# A nanobody against a bacterial thioredoxin domain

The surface covered by this nanobody was made mostly of loops. It included the tryptophan and first cysteine of the thioredoxin motif, a pair of glutamates, a methionine and a stretch of backbone available for hydrogen bonding. The target was a thioredoxin domain-containing protein from Bacteria. All structures here were modelled, so every effect on binding is a prediction rather than a measurement.

Target sequence: MQPIPVLAEAPRVGHLAPDFVLTTLDGREVRLSDYRGHVVFLNFWATWCGPCKVEMPAMERLYREYRRQGFAILAVSTDEEGAAVTRPFRDSLGLSFTIAHDPEMIAGRLYGVRTLPVTFLVNRDGVITHRIFGARDWGDAEARDGIQKLLRIR

Starting nanobody: QVQLVESGGGSVQAGGSLRLSCAASGYTLSTHRVAWFRQAPGKGDERVAVIKSAEGYTNYADSVKGRFTISQDNAKNTVYLQMNSLKPEDTALYYCASIILSSSRAVEYNWGQGTQVTVSS

Residues are numbered sequentially along each chain, not by an antibody scheme, and belong to the nanobody unless marked as the target's. At the start, CDR3 ran along target R114 to L116, R33 in CDR1 reached target W48, E80 and E81, and framework residues covered target M105 and R109. Each design was made from the reference, meaning the best design up to that point.

## Around the glutamates and the exposed backbone

The first design carried Y57K in CDR2, where the tyrosine had only grazed target E81. It came out far ahead in the prediction and became the reference. K57 made no lasting contact, but K52 gained a salt bridge to target E80, and A61 settled against target E104. Extra positive charge near an acidic patch may have helped indirectly.

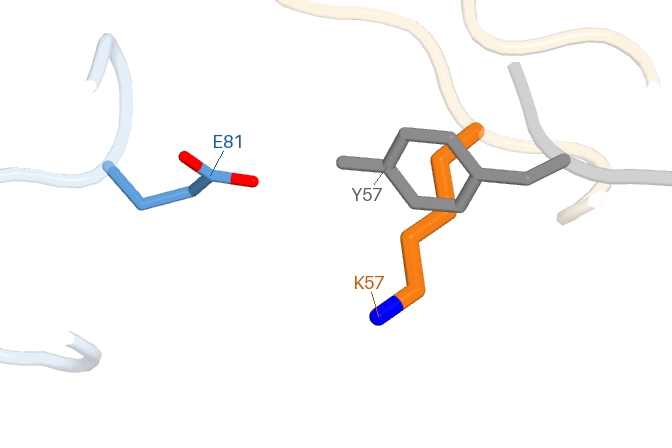
Y57K beside target E81, with the old side chain in gray, the new one in orange and the target in blue. Only one of the repeated predictions is pictured each time, with dashes for its possible hydrogen bonds; the description keeps to bonds found in a majority of the models.

R33Q+Y109A changed two contact residues. R33 had rested on target W48 and formed a salt bridge with target E80, while Y109 had lain against target M105 and R114, bonding backbone to backbone with the latter. The pair was predicted to be severely damaging, and no reliable binding arrangement emerged. Losing the charge, the aromatic ring or both could explain this.

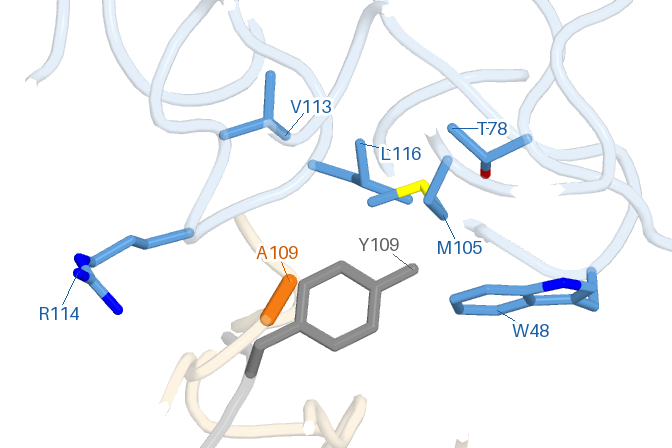
Y109A among target W48, T78, M105, V113, R114 and L116.

## CDR3 beside target P51

In L101E+A106G, the leucine had no stable target contact, and the alanine had brushed target P51, L116, P117 and G134. This design was predicted to be advantageous, and both edits joined the reference. E101 also found no steady partner, and G106 kept the light contacts except that with target G134. These small differences did not explain the gain.

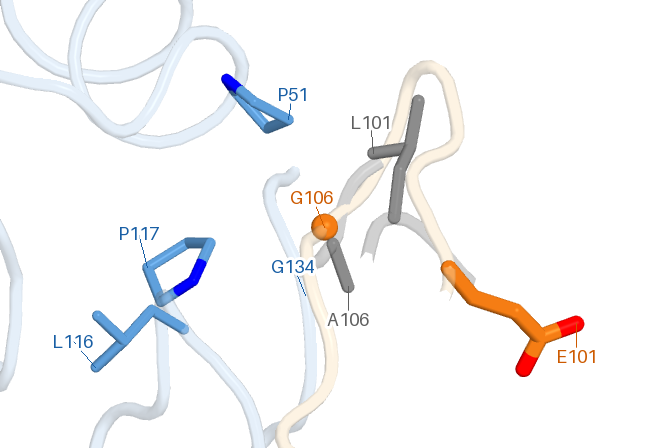
A106G and L101E with target P51, L116, P117 and G134.

S103F+S104E replaced two serines that had each skimmed target P51. The design fell far behind in the prediction. F103 still only skimmed that proline, and the new glutamate had no steady contact. Although V107 gained contact with target C49, R105 lost its hydrogen bonds to target A135 and E108 came away from target T115, suggesting that the loop had shifted unfavorably.

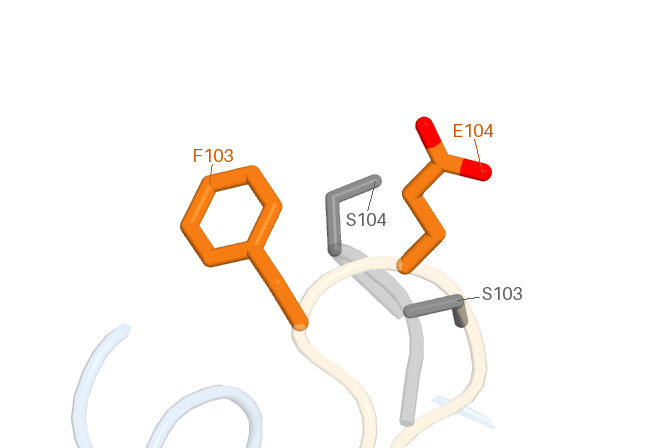
S103F and S104E, with no target residue close enough to draw.

S104P changed just the second of those serines near target P51. It was predicted to be tolerated, with about the same result as the reference, and was not kept. The proline retained the faint contact, while Q39 gained a hydrogen bond to the backbone of target V6 and W111 left target L7. The loop apparently could accommodate a more constrained residue here.

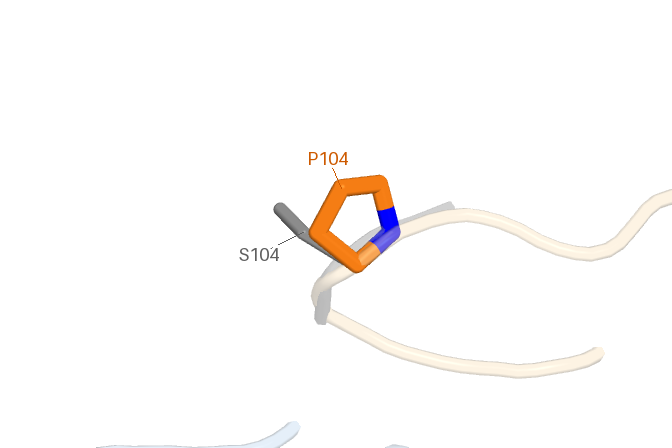
S104P, with no target residue near enough to appear.

Next came R105H+G106D. R105 had hydrogen bonded to the backbone of target A135, and G106 had lightly touched target P51, L116 and P117. The prediction put this design behind. H105 kept the bond between backbones but lacked arginine's additional one, and D106 added slight contacts with target T115 and G134. The cost may have come from the missing bond or from placing a carboxylate beside largely nonpolar residues.

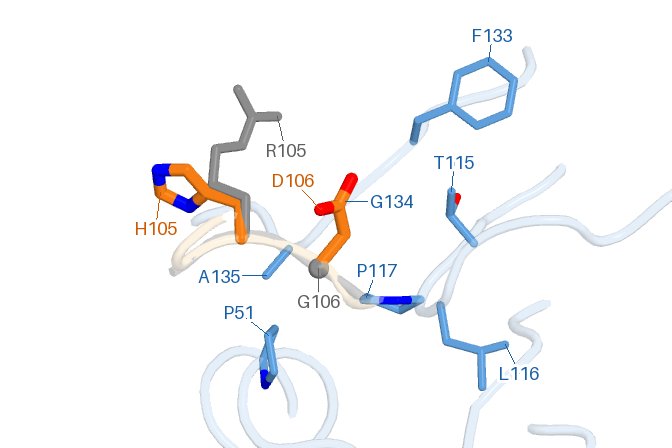
R105H and G106D near target P51, T115, L116, P117, G134 and A135.

S103R+V107N altered a serine at the edge of target P51 and a valine nestled against target W48 and L116, with a backbone hydrogen bond to that leucine. It was predicted to be highly damaging. The nanobody could no longer be placed with confidence. A polar amide would plausibly suit the valine's hydrophobic site poorly, though the arginine might also have contributed.

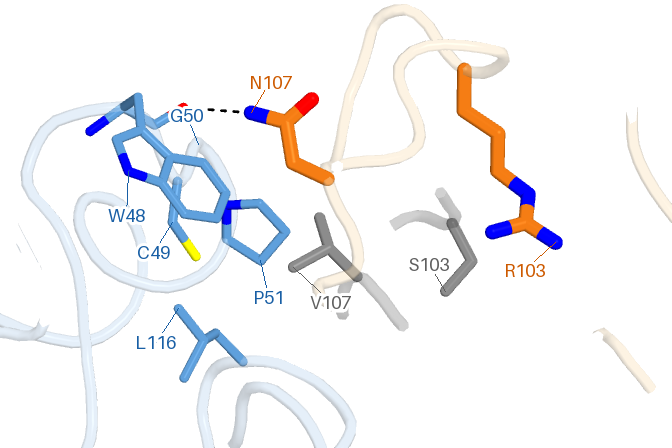
V107N and S103R with target W48, C49, G50, P51 and L116.

## Contacts with target W48, E80 and A135

R33M+R105L exchanged two arginines for hydrophobic residues, the first at target W48 and E80, the second at the backbone of target A135. This design came out far behind in the prediction, without a dependable model of the complex. Methionine could in principle cover a tryptophan but could not form a salt bridge, although its effect was not separated from the leucine's.

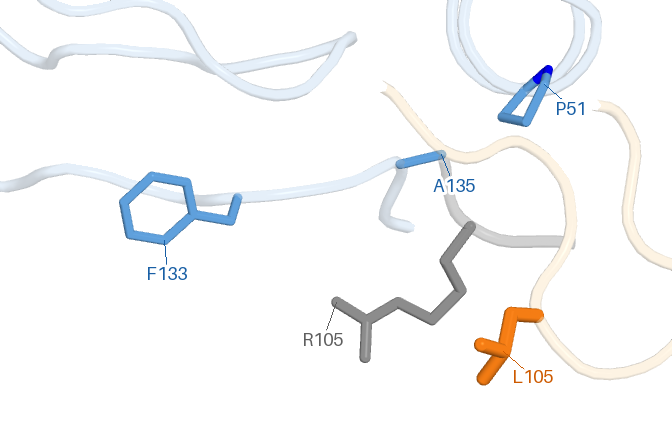
R105L near target P51, F133 and A135, with the variant laid onto the earlier design's pose.

R33E+R105W revisited those arginines and their contacts with target W48, E80 and A135. Heavy damage was predicted, and the binding position was left uncertain. Glutamate at position 33 would have faced target E80 with a like charge, making repulsion a reasonable explanation. The share owed to the new tryptophan was unknown.

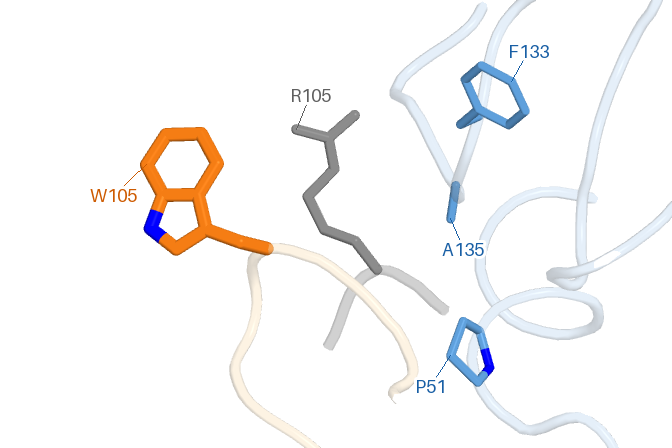
R105W near target P51, F133 and A135, with the variant superimposed on the earlier design's pose.

V50L+S103R enlarged a CDR2 valine that sat against target E80 and the serine that brushed target P51. The result lay far behind the reference in the prediction, with no convincing placement on the target. Leucine may have crowded the glutamate, but S103R had also appeared in an earlier design that could not be placed, so either edit could have been responsible.

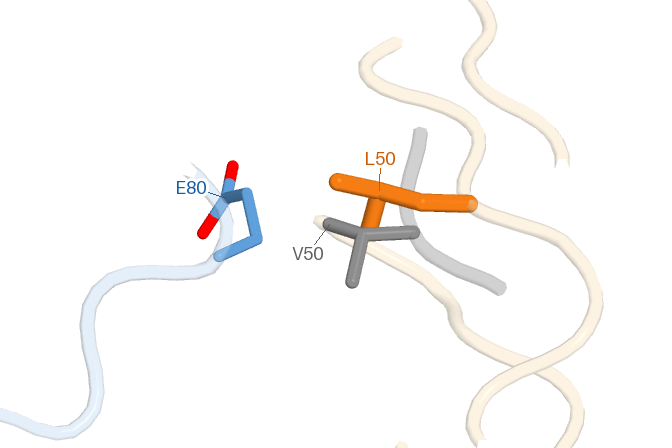
V50L beside target E80.

## The rim of the interface

E55D+I100Y changed one residue in CDR2 and one in CDR3, neither in steady contact with the target. It came out ahead in the prediction and became the reference. Neither new residue made a stable contact, but H32 now leaned on target W48, and R105 retained only its backbone bond to target A135. An indirect adjustment of the loops was plausible, with no way to credit either edit alone.

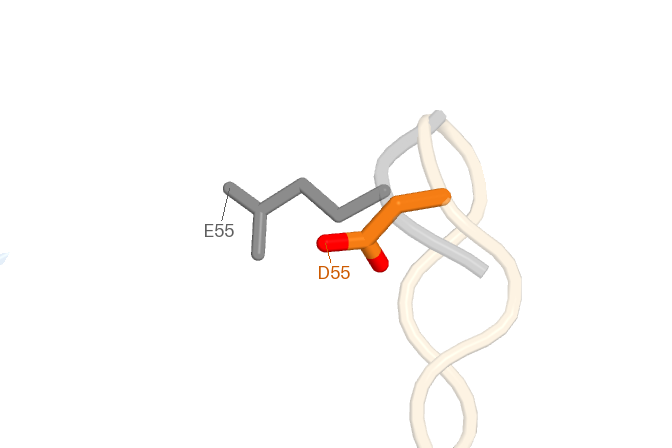
E55D, with no target residue within drawing distance.

Before R105L+E108Q, R105 had held that backbone bond to target A135 and E108 had rested against target T115. These edits were predicted to be strongly damaging. L105 had no persistent contact, and Q108 only grazed target R114 and T115. Loosening both points together may have weakened the modelled hold of CDR3.

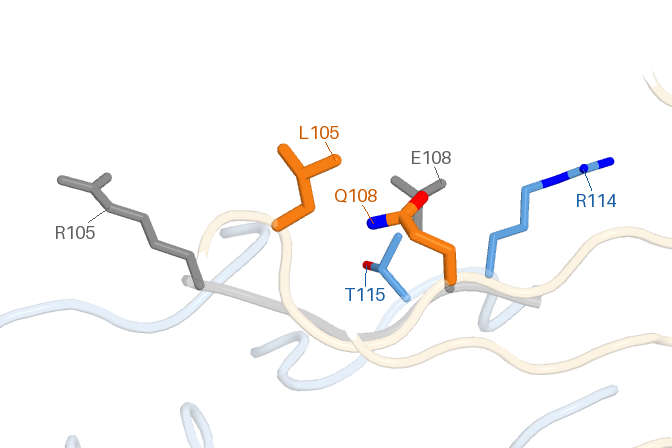
R105L and E108Q near target R114 and T115, with the old binder laid onto the new pose.

## Across the CDR contacts

R33F+V50I edited both the arginine spanning target W48 and E80 and the valine beside that same glutamate. The prediction placed it far behind, and no trustworthy complex was obtained. Phenylalanine offered a ring for the tryptophan but no charge for the glutamate, a likely drawback, and the larger isoleucine may have added crowding.

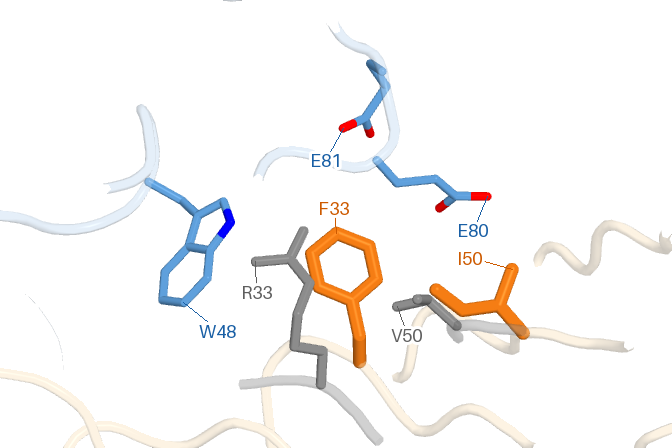
R33F and V50I with target W48, E80 and E81.

S104P+R105Y replaced the serine lightly touching target P51 and the arginine bonded to target A135. Together they were predicted to be damaging. P104 preserved the light touch and Y105 the backbone bond, so the contacts offered no clear reason.

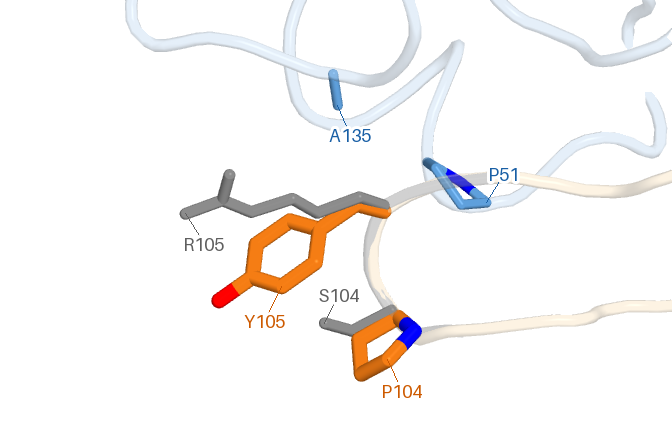
R105Y and S104P near target P51 and A135.

In N59R+V107L, the asparagine had lain against target E80, while the valine had contacted target W48 and C49 and bonded to the backbone of target L116. This design trailed far behind in the prediction. R59 scarcely reached the glutamate. L107 kept the tryptophan contact and backbone bond but traded target C49 for L116. Elsewhere, E101 replaced H32 against target W48, and both R47's backbone bond and A61's contact with target E104 disappeared. The larger side chains may have changed how the whole nanobody sat.

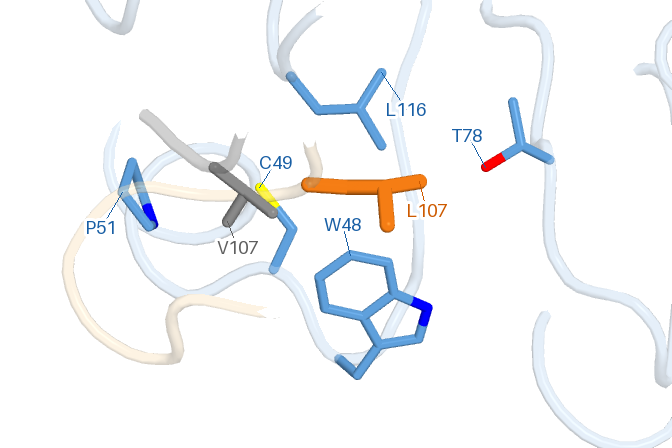
V107L among target W48, C49, P51, T78 and L116.

V107A+Y109F trimmed the valine at target W48 and C49 and removed the hydroxyl from the tyrosine at target M105, R114 and L116. It was predicted to be very damaging. Both residues kept their backbone bonds and F109 kept its neighbors, while A107 touched target W48 and L116. However, H32 left target W48 and R105 lost its bond to target A135. Backbone pairing at these two positions therefore seemed insufficient without a close side-chain fit.

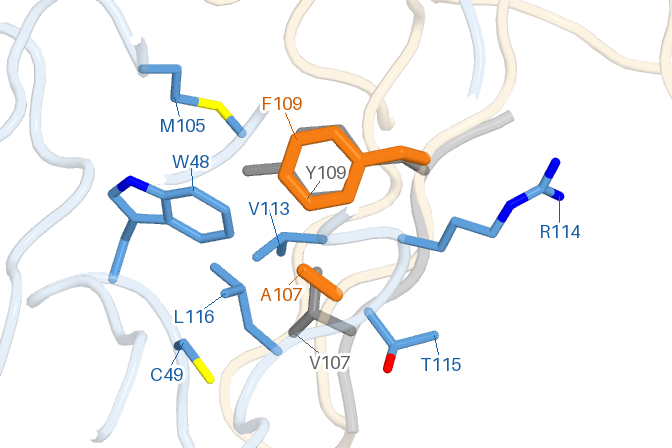
Y109F and V107A with target W48, C49, M105, R114 and L116 among the residues drawn.

R105Y alone replaced the arginine whose backbone bonded to target A135. It came out about level in the prediction, and the reference stayed unchanged. Y105 gave up the bond and lay against target T115 and F133, perhaps compensating with its ring. S104P and R105Y had thus each been tolerated singly, albeit on different references, yet were unfavorable together.

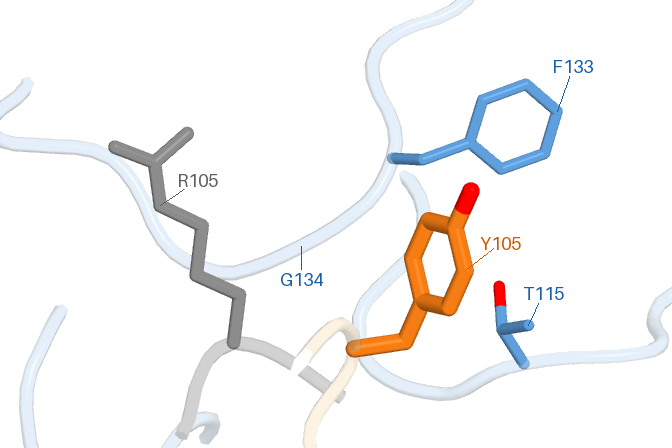
R105Y near target T115, F133 and G134, with the old binder laid onto the new pose.

R33P changed only the arginine that covered target W48 and paired with target E80. Severe damage was predicted, with no reliable bound arrangement. Proline could supply neither the reach nor the charge and may also have distorted CDR1. Every design that replaced R33 had fared similarly, consistent with a need for both of its interactions.

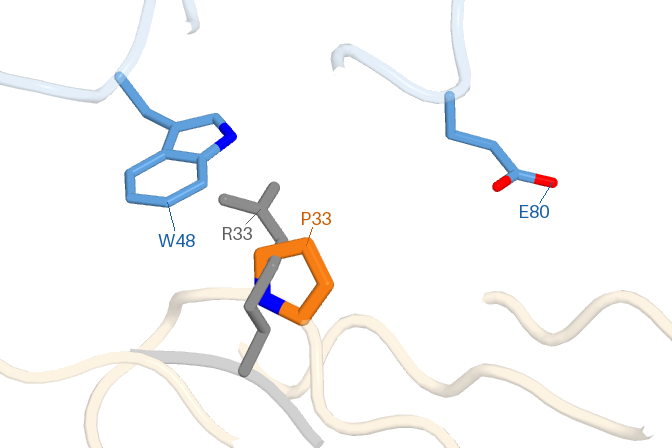
R33P beside target W48 and E80.

## The whole interface

The best design combined Y57K+L101E+A106G+E55D+I100Y. It came out far ahead of the start in the prediction, with a confidently modelled interface.

Final nanobody: QVQLVESGGGSVQAGGSLRLSCAASGYTLSTHRVAWFRQAPGKGDERVAVIKSADGKTNYADSVKGRFTISQDNAKNTVYLQMNSLKPEDTALYYCASIYESSSRGVEYNWGQGTQVTVSS

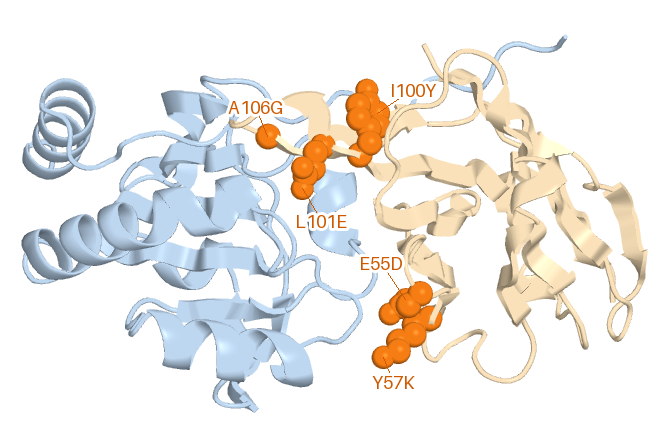
The final complex, with the target in pale blue, the nanobody in pale orange and side chains that differ from the start as orange spheres.

The predictions favored a long, positive arginine at position 33, able to lie on target W48 while pairing with target E80. H32 and I99 helped cover the tryptophan, and V50, K52 and N59 met the two glutamates. In CDR3, they favored a compact, hydrophobic valine at 107 and a tyrosine at 109, bonded to the backbone of target L116 and R114, with E108 between them against target T115. These CDR3 preferences were inferred from paired edits. The framework residues F37, D45, R47, Y95 and W111 covered the region around target M105 and R109 but were never varied.

Against this surface, the predictions favored preserving that core and editing residues with little direct contact, although such edits did not always help. They disfavored designs that removed the charge at 33, changed the size or polarity of 107, or put bulkier residues at 50 or 103.